# A helical minibinder on the putative damage-inducible protein DinB

The binder covered a largely hydrophobic surface of DinB, where a stretch of helices is bordered by two loops, one rich in phenylalanine and proline and the other carrying histidine and lysines as well. The 65-residue binder laid its third helix across this surface, with its first two helices along the edges. All structures here were predicted, and their effects on binding were computed rather than measured.

Target sequence: MTQIIEQVPVHLFNHLEREGAWSIGQVCQHLVMTELLFIKAIKQGLAADDLNAPSRQIDLLANEKRKFESPDFAKPQKDEVLTNEIMNKNLTETRRNLLKLIEGEEDLTIFNGKAAKHPFFKELSLKQWIELLYIHEARHISQILRIQRFNVP

Starting binder: MKKIKKAIKKMIRKLIRKLRKQKSNESTEEIIKTLEELLEELEKGKEDPEQILFQLQILVFFFFN

In silico complex, binder last:
């Protein structure tokens, strides 16, 4: 991620293709906020005593292109100016916190057995929470690359 | 706490209304059902309002662009 946005010209980073579209900077902000939510969910699952995580079918969401307009509370701030440096720092720090959380466990198989409540899937193993985060990130990486490709001479 | 609960109910109900105005499909109906379950948990006091908000954020940030 960091390498991808380092190559984005400054003038493109906050460019809006149209009203209501997200800039690359706003997509990055969304990715940071989503990972913070997932870290909180993983922390809740690690604190729980249960070791009976289900296995859910989540790979189908990787290929679905559902487009729902975000509600106001989930939209990026329109007047916020985001920089490559700030987003790189926040993305790096958030990923470091996720990795520290995983590396803090001596027995990594606990991520297969422990779970956290998910509103749609009802319950996911912590491993599947990480997999779902990866699916979401990949979708938005593709979005960033598309914006960059179609707005560079 | 009652102020936060009312705000969350309003957010969920508004989102359900927006989704029902869209062309119905299986994915939209599954998300509406999920939102209705969150609303029921909040109304019945089965869960802390802040935890319901957290679950709503997870749903929205992943499925809504």
């Amino acid at each position: 991620m960091t390498q991808i946005i380092e190559q984005v010209p400054v003038h493109l980073f906050n460019h809006l293709e149209r009203e209501g579209a997200w800039s690359i900077g706003q997509v990055c902000q969304h990715l940071v906020m989503t990972e913070l939510l997932f870290i909180k969910a993983i922390k809740q699952g690690l604190a729980a005593d249960d070791l009976n995580a289900p296995s859910r079918q989540i790979d189908l969401l990787a290929n679905e292109k559902r487009k729902f307009e975000s509600p106001d509370f989930a939209k990026p701030q329109k007047d916020e100016v985001l920089t490559n440096e700030i987003m790189n720092k926040n993305l790096t720090e958030t990923r470091r916190n996720l990795l520290k959380l995983i590396e803090g466990e001596e027995d990594l198989t606990i991520f297969n057995g422990k779970a956290a409540k998910h509103p749609f899937f009802k319950e996911l193993s912590l491993k599947q929470w990480i997999e779902l985060l990866y699916i979401h990130e990949a979708r938005h990486i593709s979005q960033i690359l598309r914006i960059q490709r179609f707005n560079v001479p | 706490m009652k102020k936060i609960k009312k705000a969350i109910k309003k957010m969920i109900r508004k989102l359900i209304r927006k989704l029902r105005k869209q062309k119905s499909n299986e994915s939209t109906e599954e998300i509406i059902k999920t939102l209705e379950e969150l609303l029921e948990e909040l109304e019945k006091g089965k869960e802390d309002p802040e935890q319901i908000l957290f679950q709503l954020q997870i749903l929205v940030f992943f499925f809504f662009n």

Each variant was made from the best design up to that point, the working design, and compared with it.

## The rim and the third helix

Engineered into the starting design, the M11V and E30V mutations were predicted to preserve binding. The valines still touched the target's Phe73 and Phe120, respectively, suggesting that a short side chain sufficed for these contacts. Neither was carried forward.

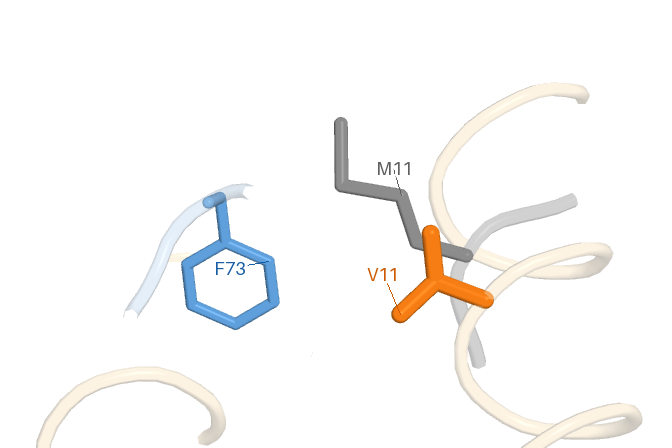
M11V beside the target's Phe73, with the old side chain in gray, the new one in orange and target residues in blue. Each close-up shows one of several predicted models, with close polar atoms joined by dashes; the discussion ignores those that don't recur across predictions.

In the Q55W/F61Q variant, predicted recognition of the target was poorer. Trp55 lost the glutamine's hydrogen bond to the backbone of the target's Lys117. Gln61 formed hydrogen bonds with the target's His30 and Thr34 but gave up the ring's packing against Met33, Leu37 and Ala74, probably a poor trade in so nonpolar a pocket.

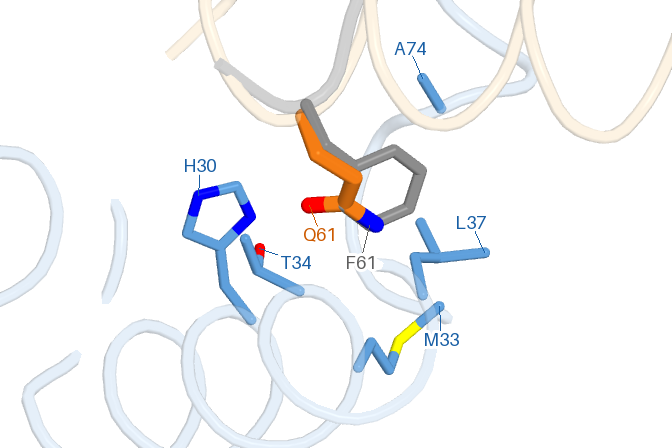
F61Q among the target's His30, Met33, Thr34, Leu37 and Ala74.

For the binder carrying E41L and F64Y, the modelled association was disfavored. Leu41 could not keep the salt bridge to the target's Lys117, although the binder's Glu47 picked one up. Tyr64 stayed on the target's Phe68 but shifted from Pro71 to Ser70. Either mutation could have been responsible.

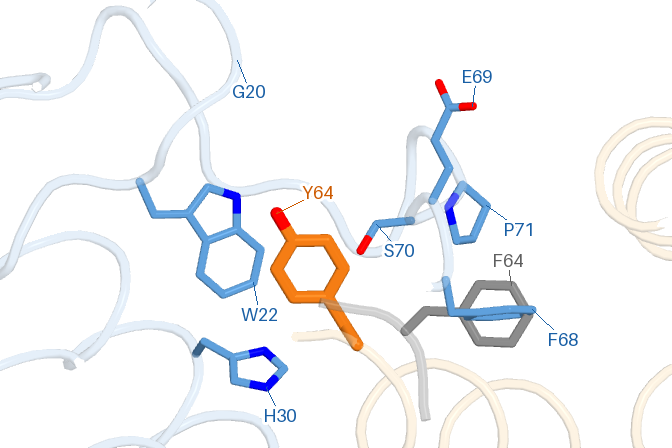
F64Y near the target's Phe68, Ser70 and Pro71.

Variant F54V/F62V had lower predicted affinity than the working design. Of the target's Leu37, Lys40, Ala41 and Gln44, Val54 reached only Lys40. Val62 found the target's Phe38 but left Leu61, Leu132 and His136. The valines were presumably too small to cover what the rings had covered.

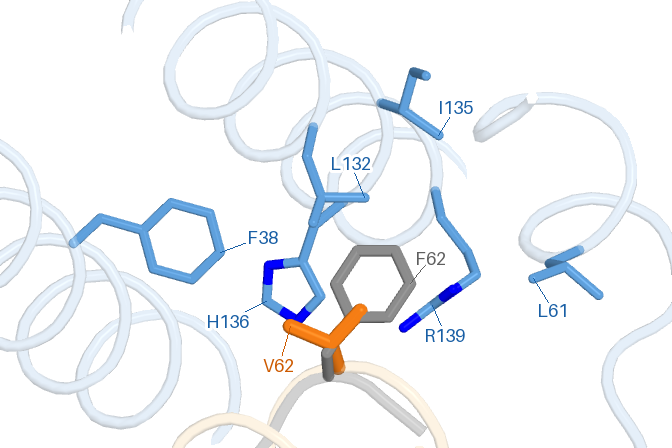
F62V among the target's Phe38, Leu61, Leu132, His136 and Arg139.

## Along the Phe68 and Pro119 loops

Introduced together, S27L and T34S were predicted to tighten binding. Leu27 exchanged the serine's hydrogen bond to the target's Arg66 for packing against Glu64, Phe68 and Phe120, bridging both loops. Ser34 hydrogen-bonded to the backbone of the target's Pro119, where threonine had only packed. The binder's Ile31 and Leu59 also gained contact with Phe120, suggesting a snugger fit. This became the working design.

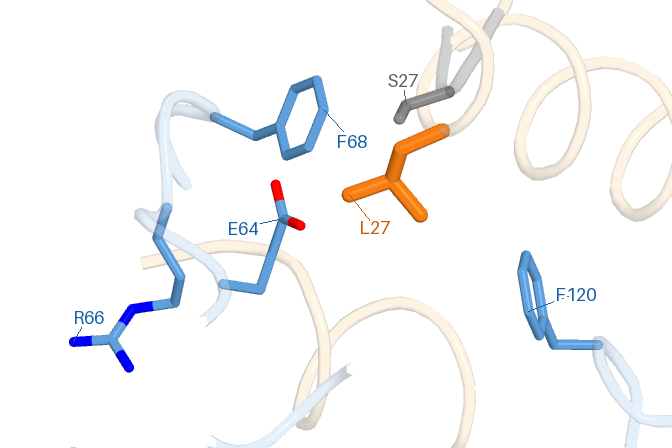
S27L with the target's Glu64, Arg66, Phe68 and Phe120.

In the L19F/L56K variant, computed recognition was far poorer. The original leucines had rested on the target's Phe68 and Phe73, respectively. A charge against Phe73 or extra bulk against Phe68 might have been costly, but the variant could not be placed reliably, leaving no contacts to interpret.

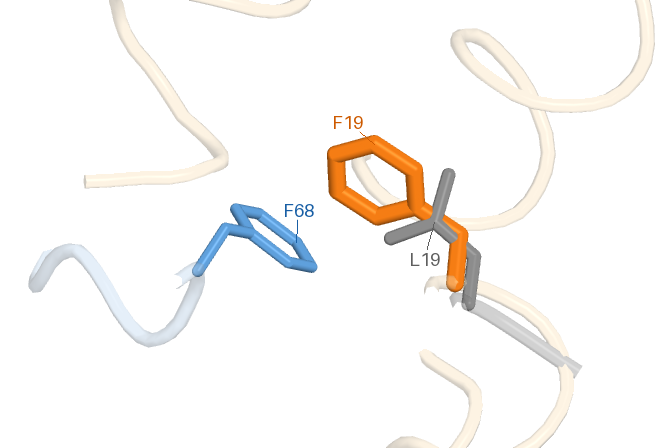
L19F beside the target's Phe68, with the variant laid onto the earlier design's pose.

With Q55Y and V60M, the predicted association was less favorable. Like tryptophan earlier, Tyr55 packed against the target's Lys117 and Pro119 without the backbone hydrogen bond. Met60 kept the target's Phe73 but lost Pro71, and the binder's Leu56 came off Phe73, hinting that the longer side chain disturbed this patch.

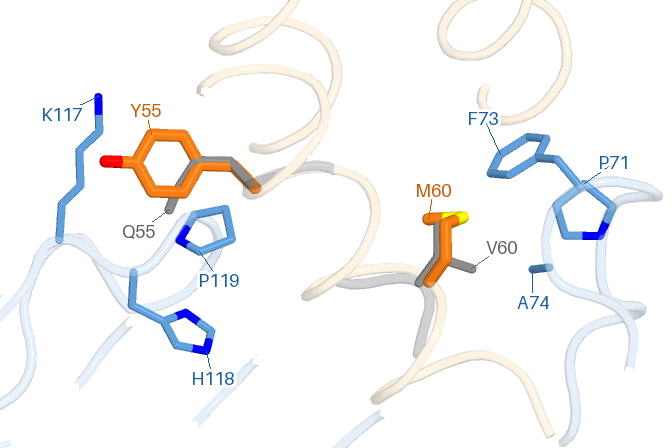
Q55Y and V60M near the target's Pro71, Phe73, Lys117 and Pro119.

Variant S34L/V60L showed a large drop in predicted affinity. Leu34 touched the target's Phe120 but lost the hydrogen bond to Pro119, while the binder's Ile31 and Leu59 left Phe120. Leu60 lost the target's Pro71 and Phe73 and only grazed Ala74. Both sites seemed to have little spare room.

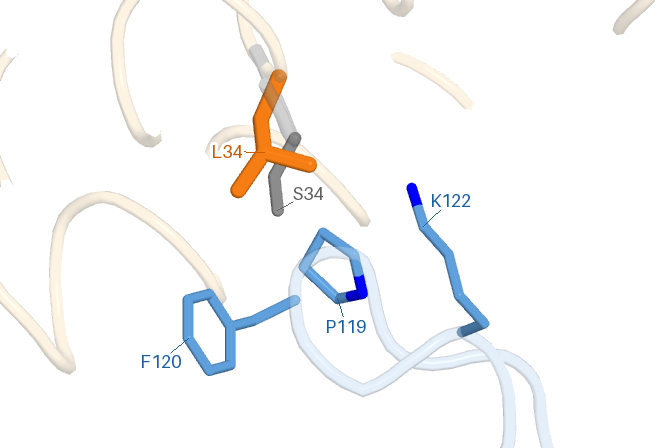
S34L facing the target's Pro119, Phe120 and Lys122.

Built into the working design, Q22F and S34W were predicted to loosen binding greatly. Phe22 lay on the target's Phe68, as the glutamine had. Trp34 retained a hydrogen bond to the target's Pro119 backbone, but the binder's Ile31, Ile58 and Leu59 lost the target's Phe68, His118 and Phe120, respectively. As with leucine, bulk at position 34 probably displaced neighboring contacts.

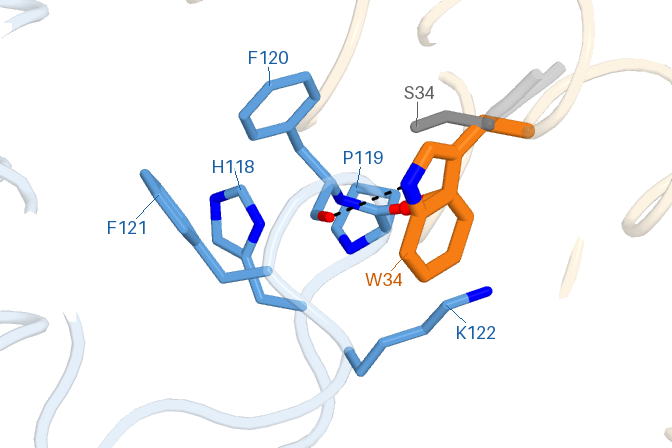
S34W against the target's His118, Pro119, Phe120 and Phe121.

## The binder's tail and flanks

In the F63I/F64H variant, modelled recognition was weaker. Ile63 moved from the target's Leu61 and Phe120 to Phe68. His64 made hydrogen bonds to the target's Arg66 and Ser70 but left Phe68, Glu69 and Pro71. The new polar contacts apparently did not repay the lost packing.

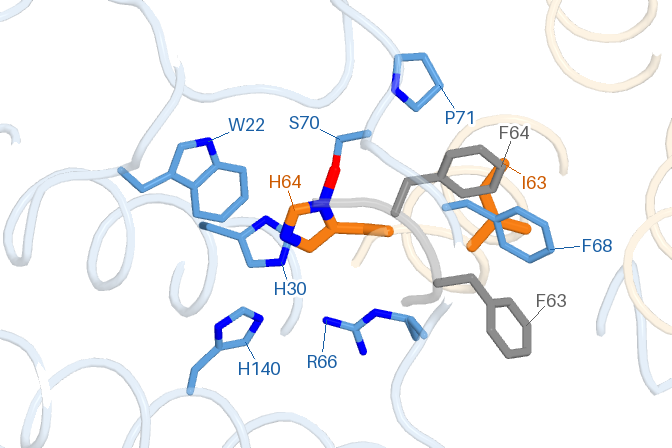
F63I and F64H near the target's Trp22, Arg66, Phe68, Ser70 and Pro71.

For the binder carrying E30Q and E37N, the predicted association was on par with the working design. Gln30 still lay against the target's Phe120. Asn37 lost the salt bridge to the target's Lys122, which therefore seemed dispensable, as exposed ion pairs often are. The working design stayed unchanged.

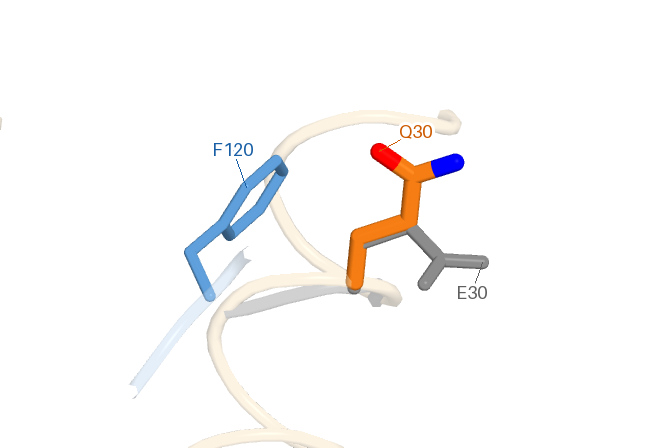
E30Q beside the target's Phe120.

Variant Q22N/F54I had reduced predicted affinity. The shorter Asn22 no longer reached the target's Phe68, and Ile54 only brushed the target's Leu37 and Lys40. As with valine, a branched side chain at position 54 seemed a poor substitute for the flat ring.

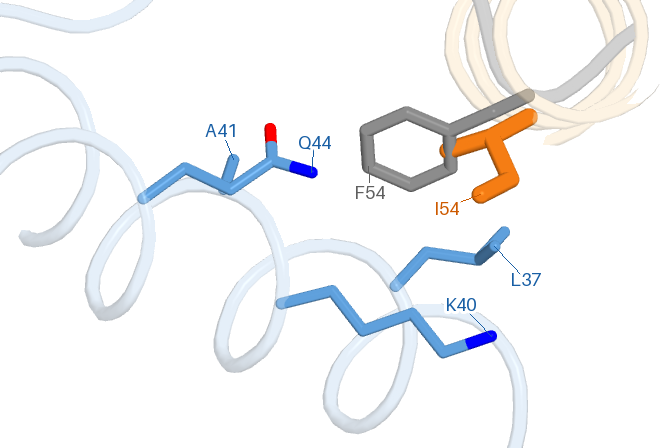
F54I over the target's Leu37, Lys40, Ala41 and Gln44.

Together, L19Y and I31L were predicted to weaken binding. Tyr19 stayed on the target's Phe68 and added a hydrogen bond to the Glu69 backbone, but Leu31 kept Phe68 while losing Phe120. The binder's Gln55 and Phe64 also lost hydrogen bonds, so the cost may have been spread across the interface.

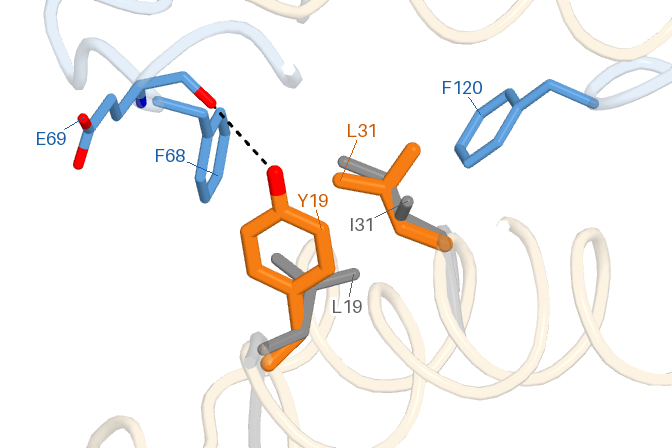
L19Y and I31L with the target's Phe68, Glu69 and Phe120.

In the E30R/F64M variant, predicted recognition was improved. Arg30 kept the target's Phe120, packed on Leu61 and formed a salt bridge with Asp59, which neither valine nor glutamine had offered. The binder's Glu26 and Leu27 also met the target's Leu61, while its Phe62 and Phe63 left that residue. Met64 held the target's Phe68 and Ser70 but lost Glu69 and Pro71. Arginine was the more obvious explanation, though it was never tested alone. Both mutations entered the working design.

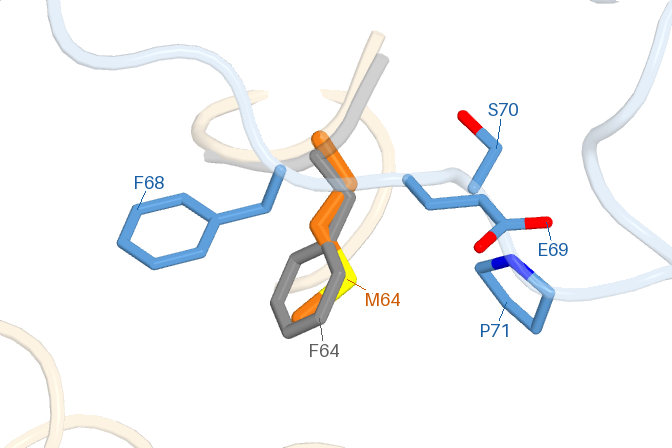
F64M beside the target's Phe68, Glu69, Ser70 and Pro71.

## Around the target's His30 and Phe120

For the binder carrying F61L and F63E, the computed association was strongly disfavored. The binder's new Leu61 lost the target's Met33 and the backbone hydrogen bonds to His30 and His136. Glu63 paired with the target's Arg66 but left Phe121 and put a charge beside Phe120. Both changes plausibly undermined the hydrophobic core.

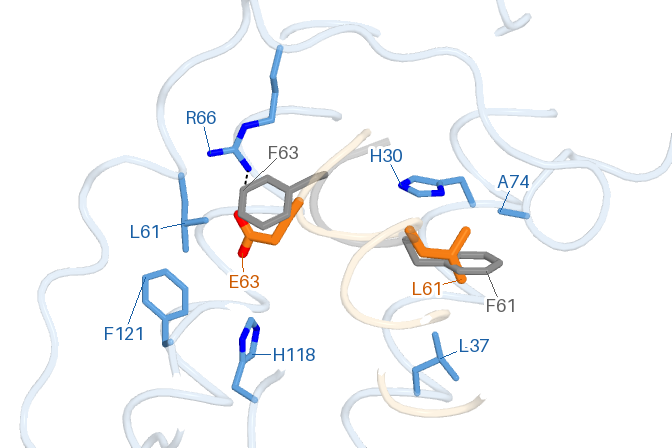
F61L and F63E among the target's His30, Leu37, Arg66, His118 and Phe121.

Variant N25S/F61Y matched the working design in predicted affinity. Ser25 gave up only a marginal contact with the target's Arg66. Tyr61 reproduced the phenylalanine's packing and backbone hydrogen bonds, which suggested, after glutamine and leucine, that this pocket preferred an aromatic ring. Neither mutation was retained.

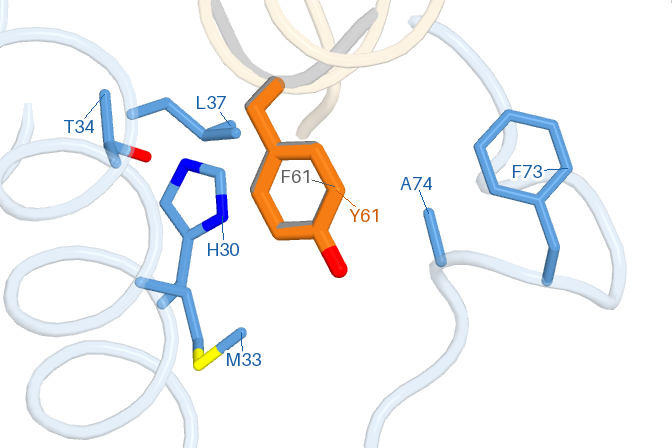
F61Y among the target's His30, Met33, Leu37 and Ala74.

Engineered into the working design, R30M and F63M were predicted to loosen binding. Met30 kept the target's Phe120 but lost Leu61 and the Asp59 salt bridge. Met63 traded the target's Phe121 for Leu61 and a backbone hydrogen bond to Arg66. The result fitted a useful role for Arg30 without isolating it.

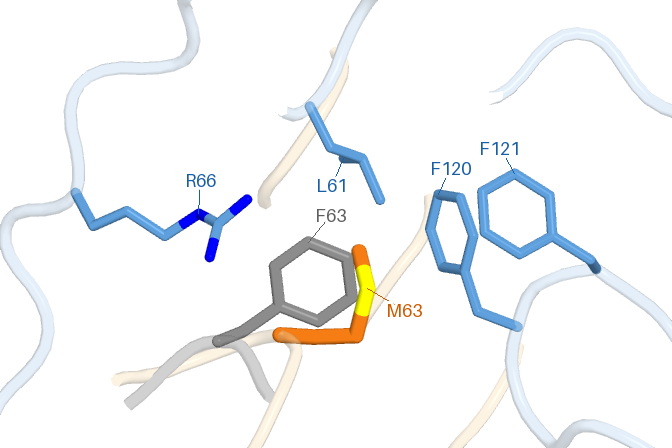
F63M with the target's Leu61, Arg66, Phe120 and Phe121.

In the Q22F/L27F variant, modelled recognition was poorer. Phe22 again lay on the target's Phe68. Phe27 kept the target's Phe68 and Phe120 but swapped Leu61 and Glu64 for Arg66, and the binder's Arg30 lost its salt bridge. The larger ring may have crowded this corner.

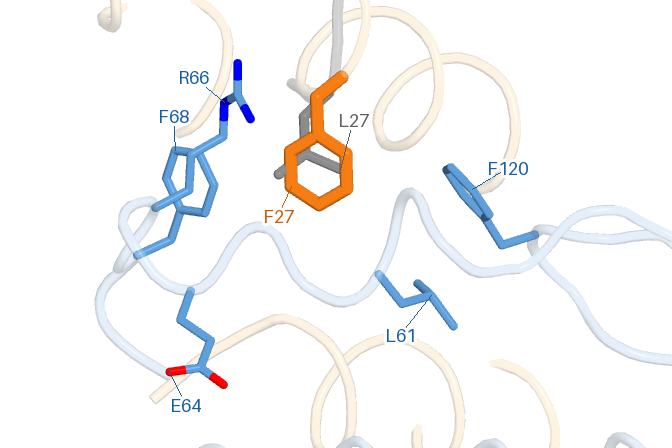
L27F among the target's Leu61, Glu64, Arg66, Phe68 and Phe120.

## What the DinB surface asks of a binder

The best design overall carried S27L, E30R, T34S and F64M. It was predicted to bind far better than the starting design, with a confidently modelled interface.

Final binder: MKKIKKAIKKMIRKLIRKLRKQKSNELTERIIKSLEELLEELEKGKEDPEQILFQLQILVFFFMN

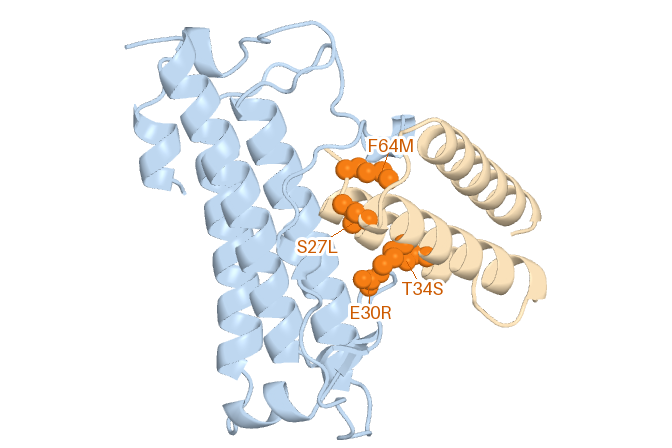
The final complex, with the target in pale blue, the binder in pale orange and side chains that differ from the start as orange spheres.

Because mutations came in pairs, these single-position preferences are inferences. The predictions favored an aromatic core on the binder's third helix: Phe54 over the target's Leu37, phenylalanine or tyrosine at 61 in the His30 pocket, Phe62 by Leu132 and His136, and Phe63 against Phe120 and Phe121. Around it, they favored Gln55 bonded to the target's Lys117 backbone, Leu56 and a compact Val60 on Phe73, and Leu19 and Met64 on Phe68.

On the second helix, they favored Leu27 and Ile31 spanning the target's Phe68 and Phe120, Arg30 reaching Asp59, and a small serine at 34 against the Pro119 backbone. Binder positions 11, 25 and 37 appeared tolerant. The changes to avoid, by these predictions, were added bulk at 34 or 60, rings at 27 or 55, loss of the core aromatics, and polar or charged side chains in place of hydrophobic packing.